How does a small protein grip a surface where greasy side chains lie right beside charged ones? This site on a DUF86 domain-containing protein from Methanospirillum mixes isoleucines and a leucine with lysines, an arginine and an aspartate. A binder has to cover nonpolar surface while leaving those charges either a partner or access to water.

The target sequence is: MRDWILFVEDIFHACGDIESYVKDLTYESFLDDKRTRDATVHNLLIIGESVKHIPSDILDSYPDIEWRKIAGLRDIIAHSYFNIKPSILWNIIVSKIHPLKNVAESILSEQAEEA

The starting design is a 75-residue minibinder: PSIPEKKMLELIERAKKLDPDLYNFVKSEFDLLMAGEPAGEDMADVHWNGDFSNEGLDILVEFDLMMFLYNIENQ

The predicted pose of the binder on its target:
Amino acid sequence: MRDWILFVEDIFHACGDIESYVKDLTYESFLDDKRTRDATVHNLLIIGESVKHIPSDILDSYPDIEWRKIAGLRDIIAHSYFNIKPSILWNIIVSKIHPLKNVAESILSEQAEEA
Amino acid sequence: PSIPEKKMLELIERAKKLDPDLYNFVKSEFDLLMAGEPAGEDMADVHWNGDFSNEGLDILVEFDLMMFLYNIENQ
Repeated sequence: MRDWILFVEDIFHACGDIESYVKDLTYESFLDDKRTRDATVHNLLIIGESVKHIPSDILDSYPDIEWRKIAGLRDIIAHSYFNIKPSILWNIIVSKIHPLKNVAESILSEQAEEA
Repeated sequence: PSIPEKKMLELIERAKKLDPDLYNFVKSEFDLLMAGEPAGEDMADVHWNGDFSNEGLDILVEFDLMMFLYNIENQ
């Protein structure tokens, strides 16, 4: 059984949740919406932890995603930055979440074809 | 020195040998922390936006943990 596939599913769903939460927001409305920022942080923690469980040869197939940074960000948020700057959260959301979701979907599709 | 402080000094020396931008950052954060000034506020930004090797990223994450532990001990 390939247990790491469940972690790729977690990444896919967490990315989708973040996109759903922010789809109609601007940076200004995001600044005023602590509940959405906290939900985004929660999903970033899931994403970062999940990356740690994916085999490196799979991750190396998608070098455009900065996997080590994603995993390390989870640790930094968990350690000292529970109130990460909204500008950093927004930058991650607008630049990294959709590409990561697409890569997660590609990995899941490839594994379904091999089954 | 406490365990977190000793470990931060070790990580600073590793950073010095590895990457001058990494060294400058962790050294300045250490100096702020030892002076009792706010430290760690830029950690997520520098980690996310910095152009560091995998070892450099690992140093940053461990340094952040040691800052966290140091603050708990000295609160």

It meets the target mainly through its third and fourth helices, and each variant is built from the best design so far. All structures and changes in binding here are predictions rather than measurements.

The first variant carries D42→E, and predicted affinity holds steady. On the binder's third helix, either acid forms a salt bridge with the target's K85. Nearby binder residue D45 also picks up K85, while the binder's W48 loses the target's I70. The design keeps D42.

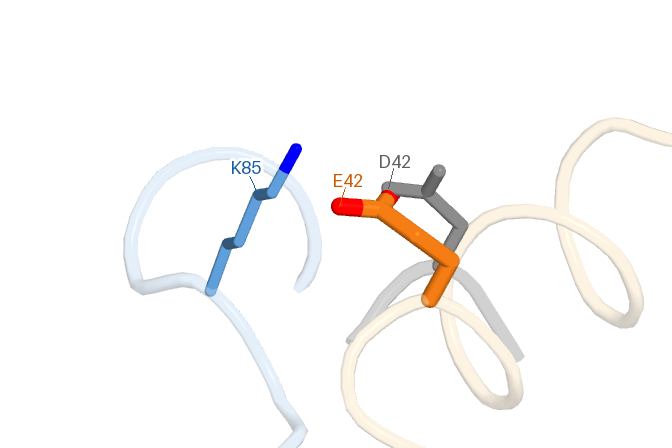
D42→E beside target K85, with the old side chain in gray, the new one in orange and the target in blue. Here and below, any dashes link polar atoms that lie close in one sampled model; some don't hold up in repeat predictions, and the text doesn't count them.

With N49→Q in place, the binder is predicted to match the best design so far. This third-helix asparagine only grazes the target's K69, whereas glutamine rests against target I88, and the binder's D45 again pairs with K85. The added contacts bring no clear benefit, so N49 stays.

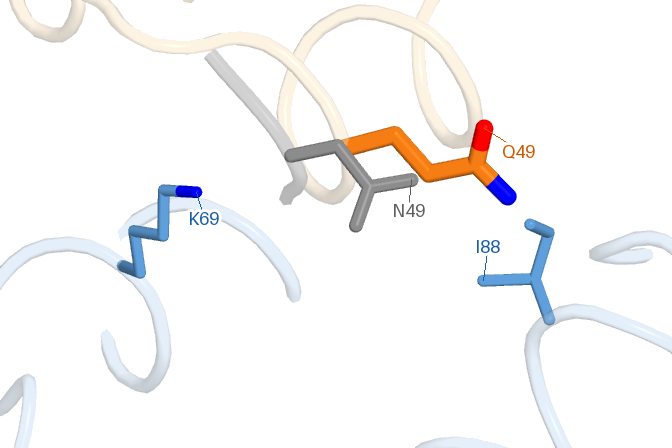
N49→Q with target residues K69 and I88.

After M43→N/W48→Y, the binder is expected to suffer a large loss in affinity. In the original third helix, M43 covers the target's I76, while W48 nestles among target residues K69, I70, L73, I92 and K96 and hydrogen-bonds to N91. The variant cannot be placed reliably on the target and is dropped. Lost nonpolar bulk is a plausible cause, though neither mutation can be blamed alone.

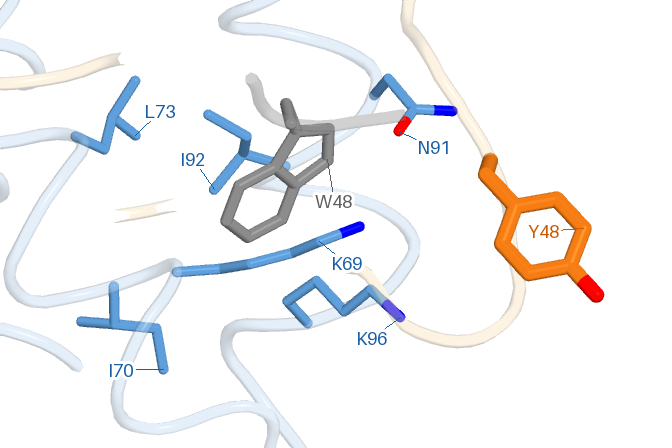
W48→Y, overlaid on the earlier design's pose, with target K69, I70, L73, N91, I92 and K96.

Next is L57→D, and computed affinity worsens. From the fourth helix, leucine lies against the target's R68 and K69. An acid might seem a natural partner for them, but the variant has no dependable bound structure. Arginine and lysine carry their charges on long hydrocarbon stems, which may be what suits leucine. L57 remains.

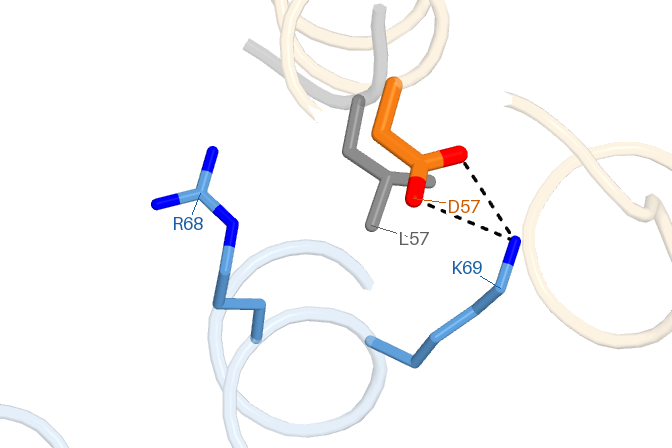
L57→D beside target R68 and K69.

With D42→V/L57→F, the binder is modelled as weaker than the best design so far. Valine gives up the salt bridge to target K85 and finds no lasting replacement. Phenylalanine keeps leucine's contact with target K69 but loses R68. Either loss could matter, and both mutations are discarded.

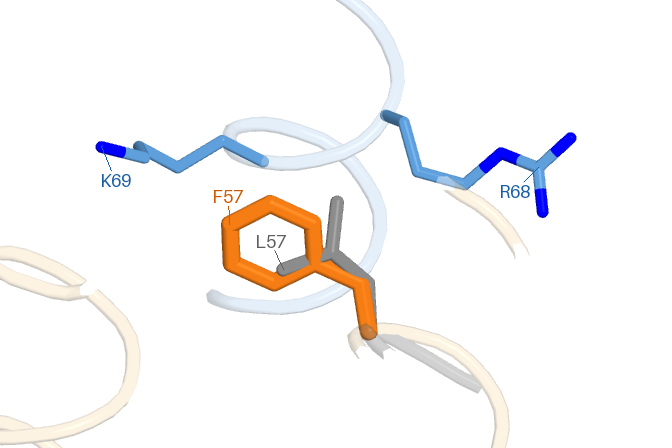
L57→F beside target R68 and K69.

After H47→F, the prediction is a gain in affinity. Both rings reach from the third helix to the same target residues: K69, G72, L73 and I76. That patch is largely nonpolar, so phenylalanine probably covers it without the cost of burying histidine's polar nitrogens. F47 is carried forward.

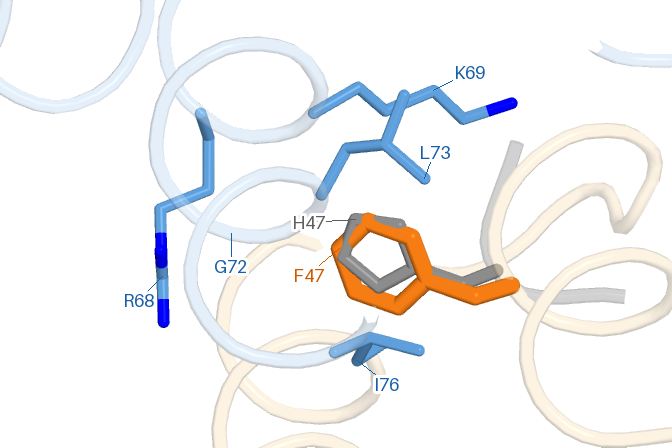
H47→F with target R68, K69, G72, L73 and I76.

The next variant combines L57→F/V61→I, and predicted affinity falls. F57 again misses the target's R68. A turn along the fourth helix, valine touches target G72 and D75, but isoleucine retains only G72. The binder's F68 also loses target Y81. Larger side chains may keep this helix from seating closely, and neither is kept.

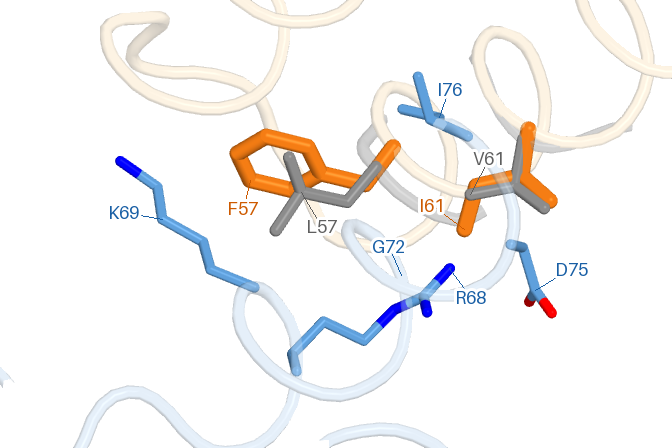
L57→F/V61→I with target R68, K69, G72, D75 and I76.

With D58→W in place, the binder is expected to underperform the best design so far. The fourth-helix aspartate forms a salt bridge with the target's R68, which tryptophan merely brushes. The large ring apparently offers little in exchange for the charge pair, so D58 stays.

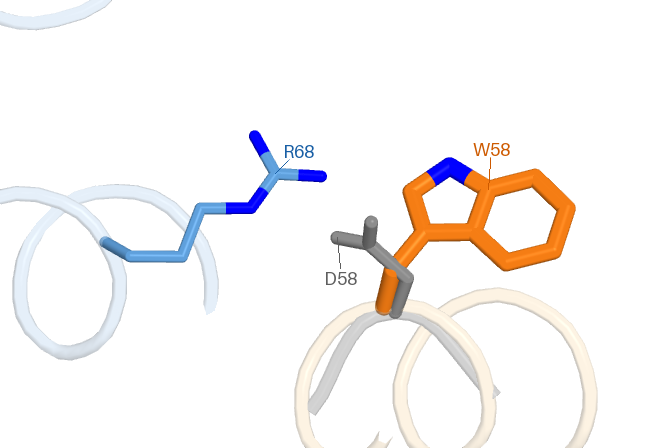
D58→W beside target R68.

After V61→Y/D64→F, computed affinity drops sharply. Tyrosine keeps valine's contacts with target G72 and D75 and adds a hydrogen bond to D75. Phenylalanine still touches target I76 and H79 but cannot make aspartate's hydrogen bond to H79. Farther along the fourth helix, L65 and F68 lose the target's H79 and Y81 respectively, suggesting that the combined bulk lifts this end away. The pair is rejected.

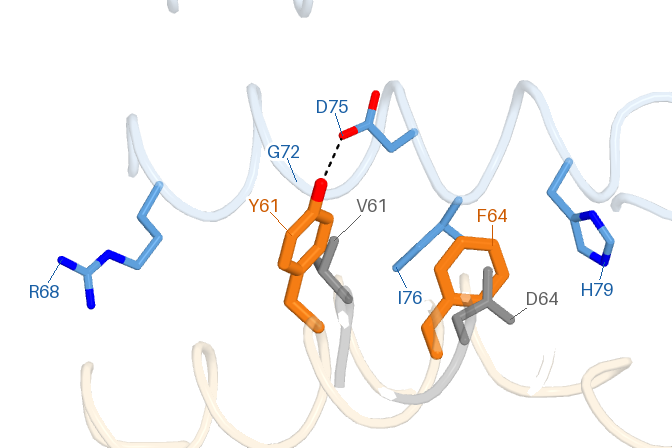
V61→Y/D64→F with target R68, G72, D75, I76 and H79.

Then comes P38→I/D45→E, and predicted affinity improves. Binder position 38 lies in a loop, where neither residue makes a consistent target contact. On the third helix, E45 preserves aspartate's salt bridge to target K85 and its packing against I88, while the binder's D42 now leans on K85. These similar contacts do not reveal which mutation helps. Both are carried forward.

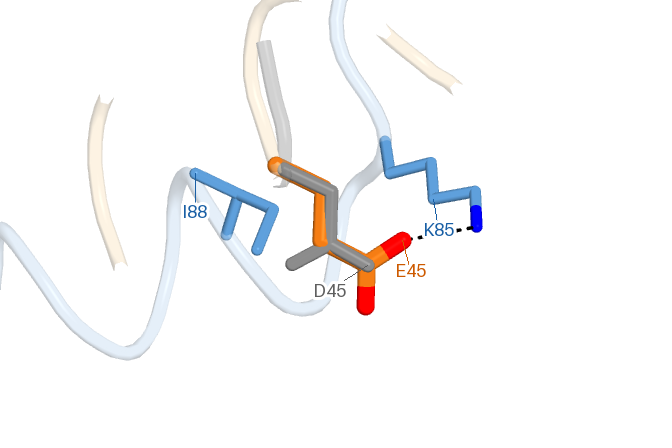
D45→E with target K85 and I88.

With N24→D, the binder is modelled as level with the best design so far. This position is on the second helix, and neither amide nor acid engages the target, which fits the outcome. N24 is retained.

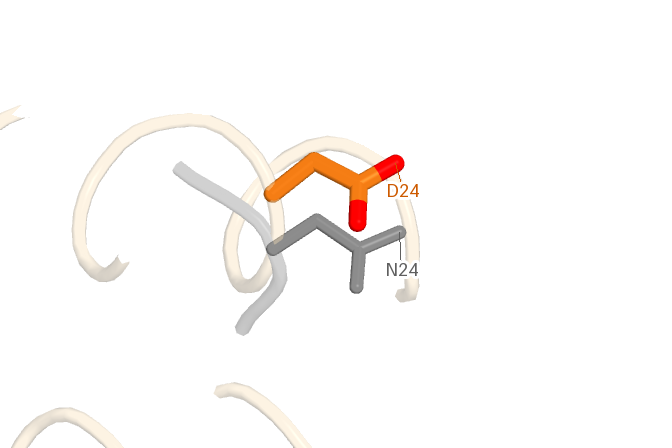
N24→D, with no target residue near enough to draw.

After F47→L, affinity is expected to stay about the same. Leucine covers target K69, G72, L73 and I76 just as phenylalanine does, suggesting that nonpolar character matters more here than an aromatic ring. F47 stays.

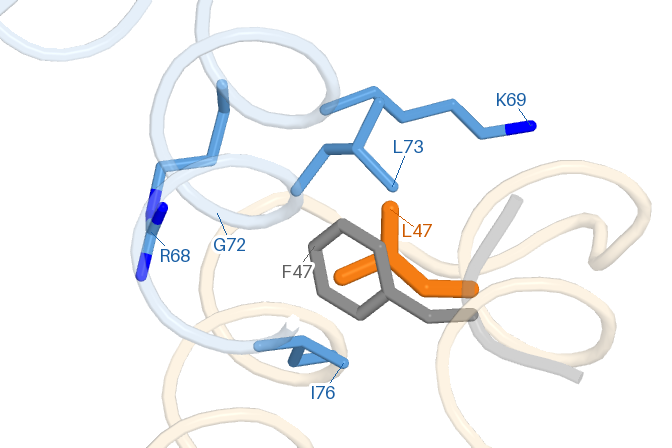
F47→L with target R68, K69, G72, L73 and I76.

The same position next receives F47→N, and predicted affinity worsens greatly. Where phenylalanine sat against the target's L73 and I76, there is now a small polar amide, and no trustworthy bound arrangement emerges. Asparagine is probably too short and too fond of water for this patch, and it is discarded.

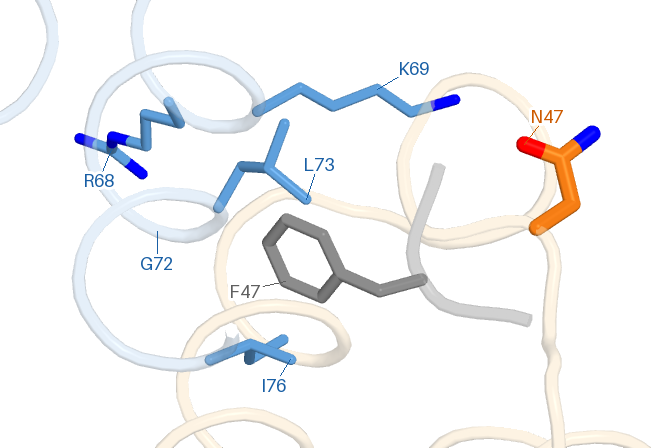
F47→N, overlaid on the earlier design's pose, with target R68, K69, G72, L73 and I76.

With N54→K in place, the binder is predicted to roughly equal the best design so far. Both residues touch the target's R68 from the fourth helix, although lysine brings a like charge close to it. The binder's D42 also stops packing against target K85. Water may soften the repulsion, but with no gain, N54 remains.

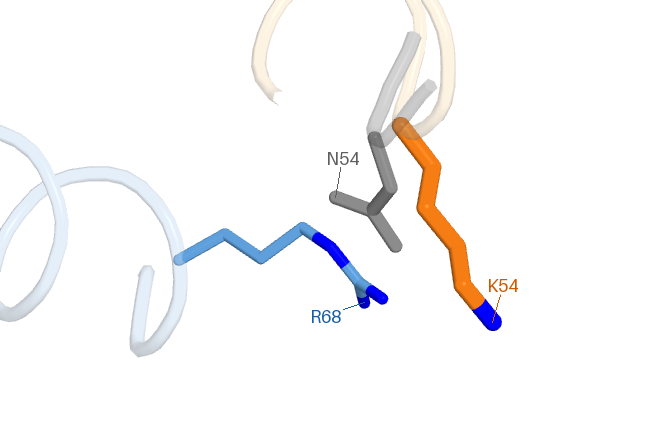
N54→K beside target R68.

After M43→F/W48→I, the binder shows a loss in computed affinity. F43 keeps methionine's contact with target I76. I48 retains the backbone hydrogen bond to target K69 and touches L73 and I92, but lacks tryptophan's reach to I88, N91 and K96. Elsewhere, binder D42 regains its salt bridge to K85, N71 meets target Y81, and D64 loses its packing against target H79. The smaller footprint at 48 is a plausible cause, though the pair cannot be separated. Neither is kept.

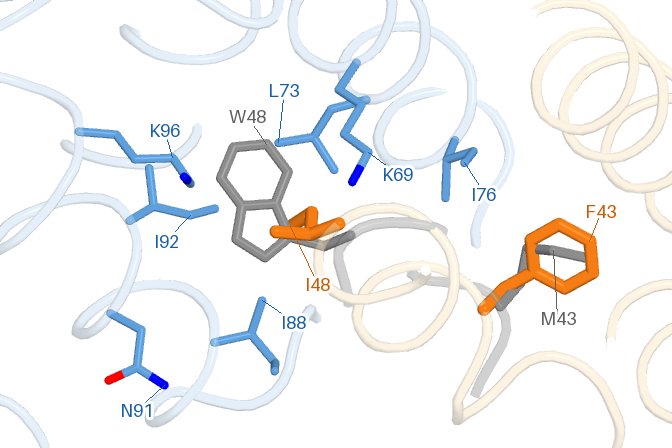
M43→F/W48→I with target K69, L73, I76, I88, N91, I92 and K96.

Another variant carries D64→S, and predicted affinity improves. Like aspartate, serine touches the target's H79 and hydrogen-bonds to it. Meanwhile, the binder's loop residues I38 and E41 settle against target F82, and D42 trades packing on K85 for a salt bridge. A smaller, neutral side chain may let the binder seat more comfortably. S64 is kept.

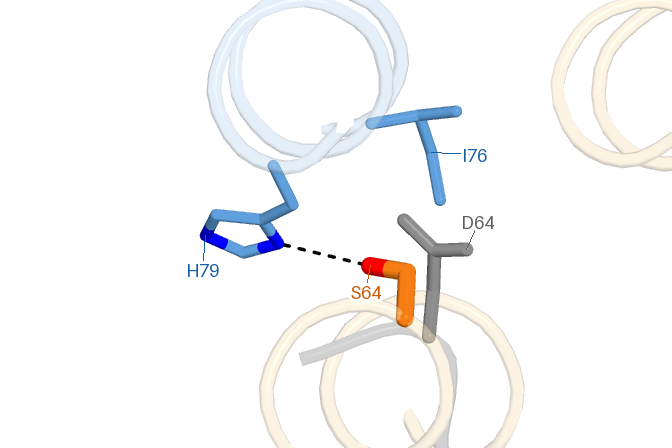
D64→S with target I76 and H79.

The best design overall carries P38→I/D45→E/H47→F/D64→S. It has a confidently modelled interface and is predicted to bind far better than the start.

Its sequence is: PSIPEKKMLELIERAKKLDPDLYNFVKSEFDLLMAGEIAGEDMAEVFWNGDFSNEGLDILVEFSLMMFLYNIENQ

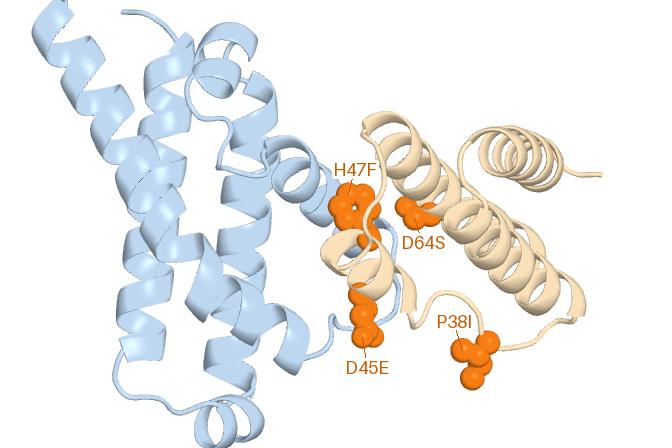
The final complex, with the target in pale blue, the binder in pale orange and the side chains changed from the start as orange spheres.

For this target, the predictions favor a nonpolar core on the binder's third helix. Position 47 does best with phenylalanine or leucine over the target's G72, L73 and I76, less well with histidine and poorly with asparagine. The broadly connected W48 and its neighbor M43 look worth preserving, although they were only changed together. Around that core, the favored design sets acids against the target's positive charges, with D42 and E45 facing K85 and D58 facing R68.

Along the fourth helix, the predictions favor modest side chains: leucine at 57 against the target's R68 and K69, valine at 61 over its G72, and serine at 64 to hydrogen-bond with its H79. They discourage putting an acid at 57, trading the salt bridge at 58 for bulk, or enlarging several residues along this helix at once.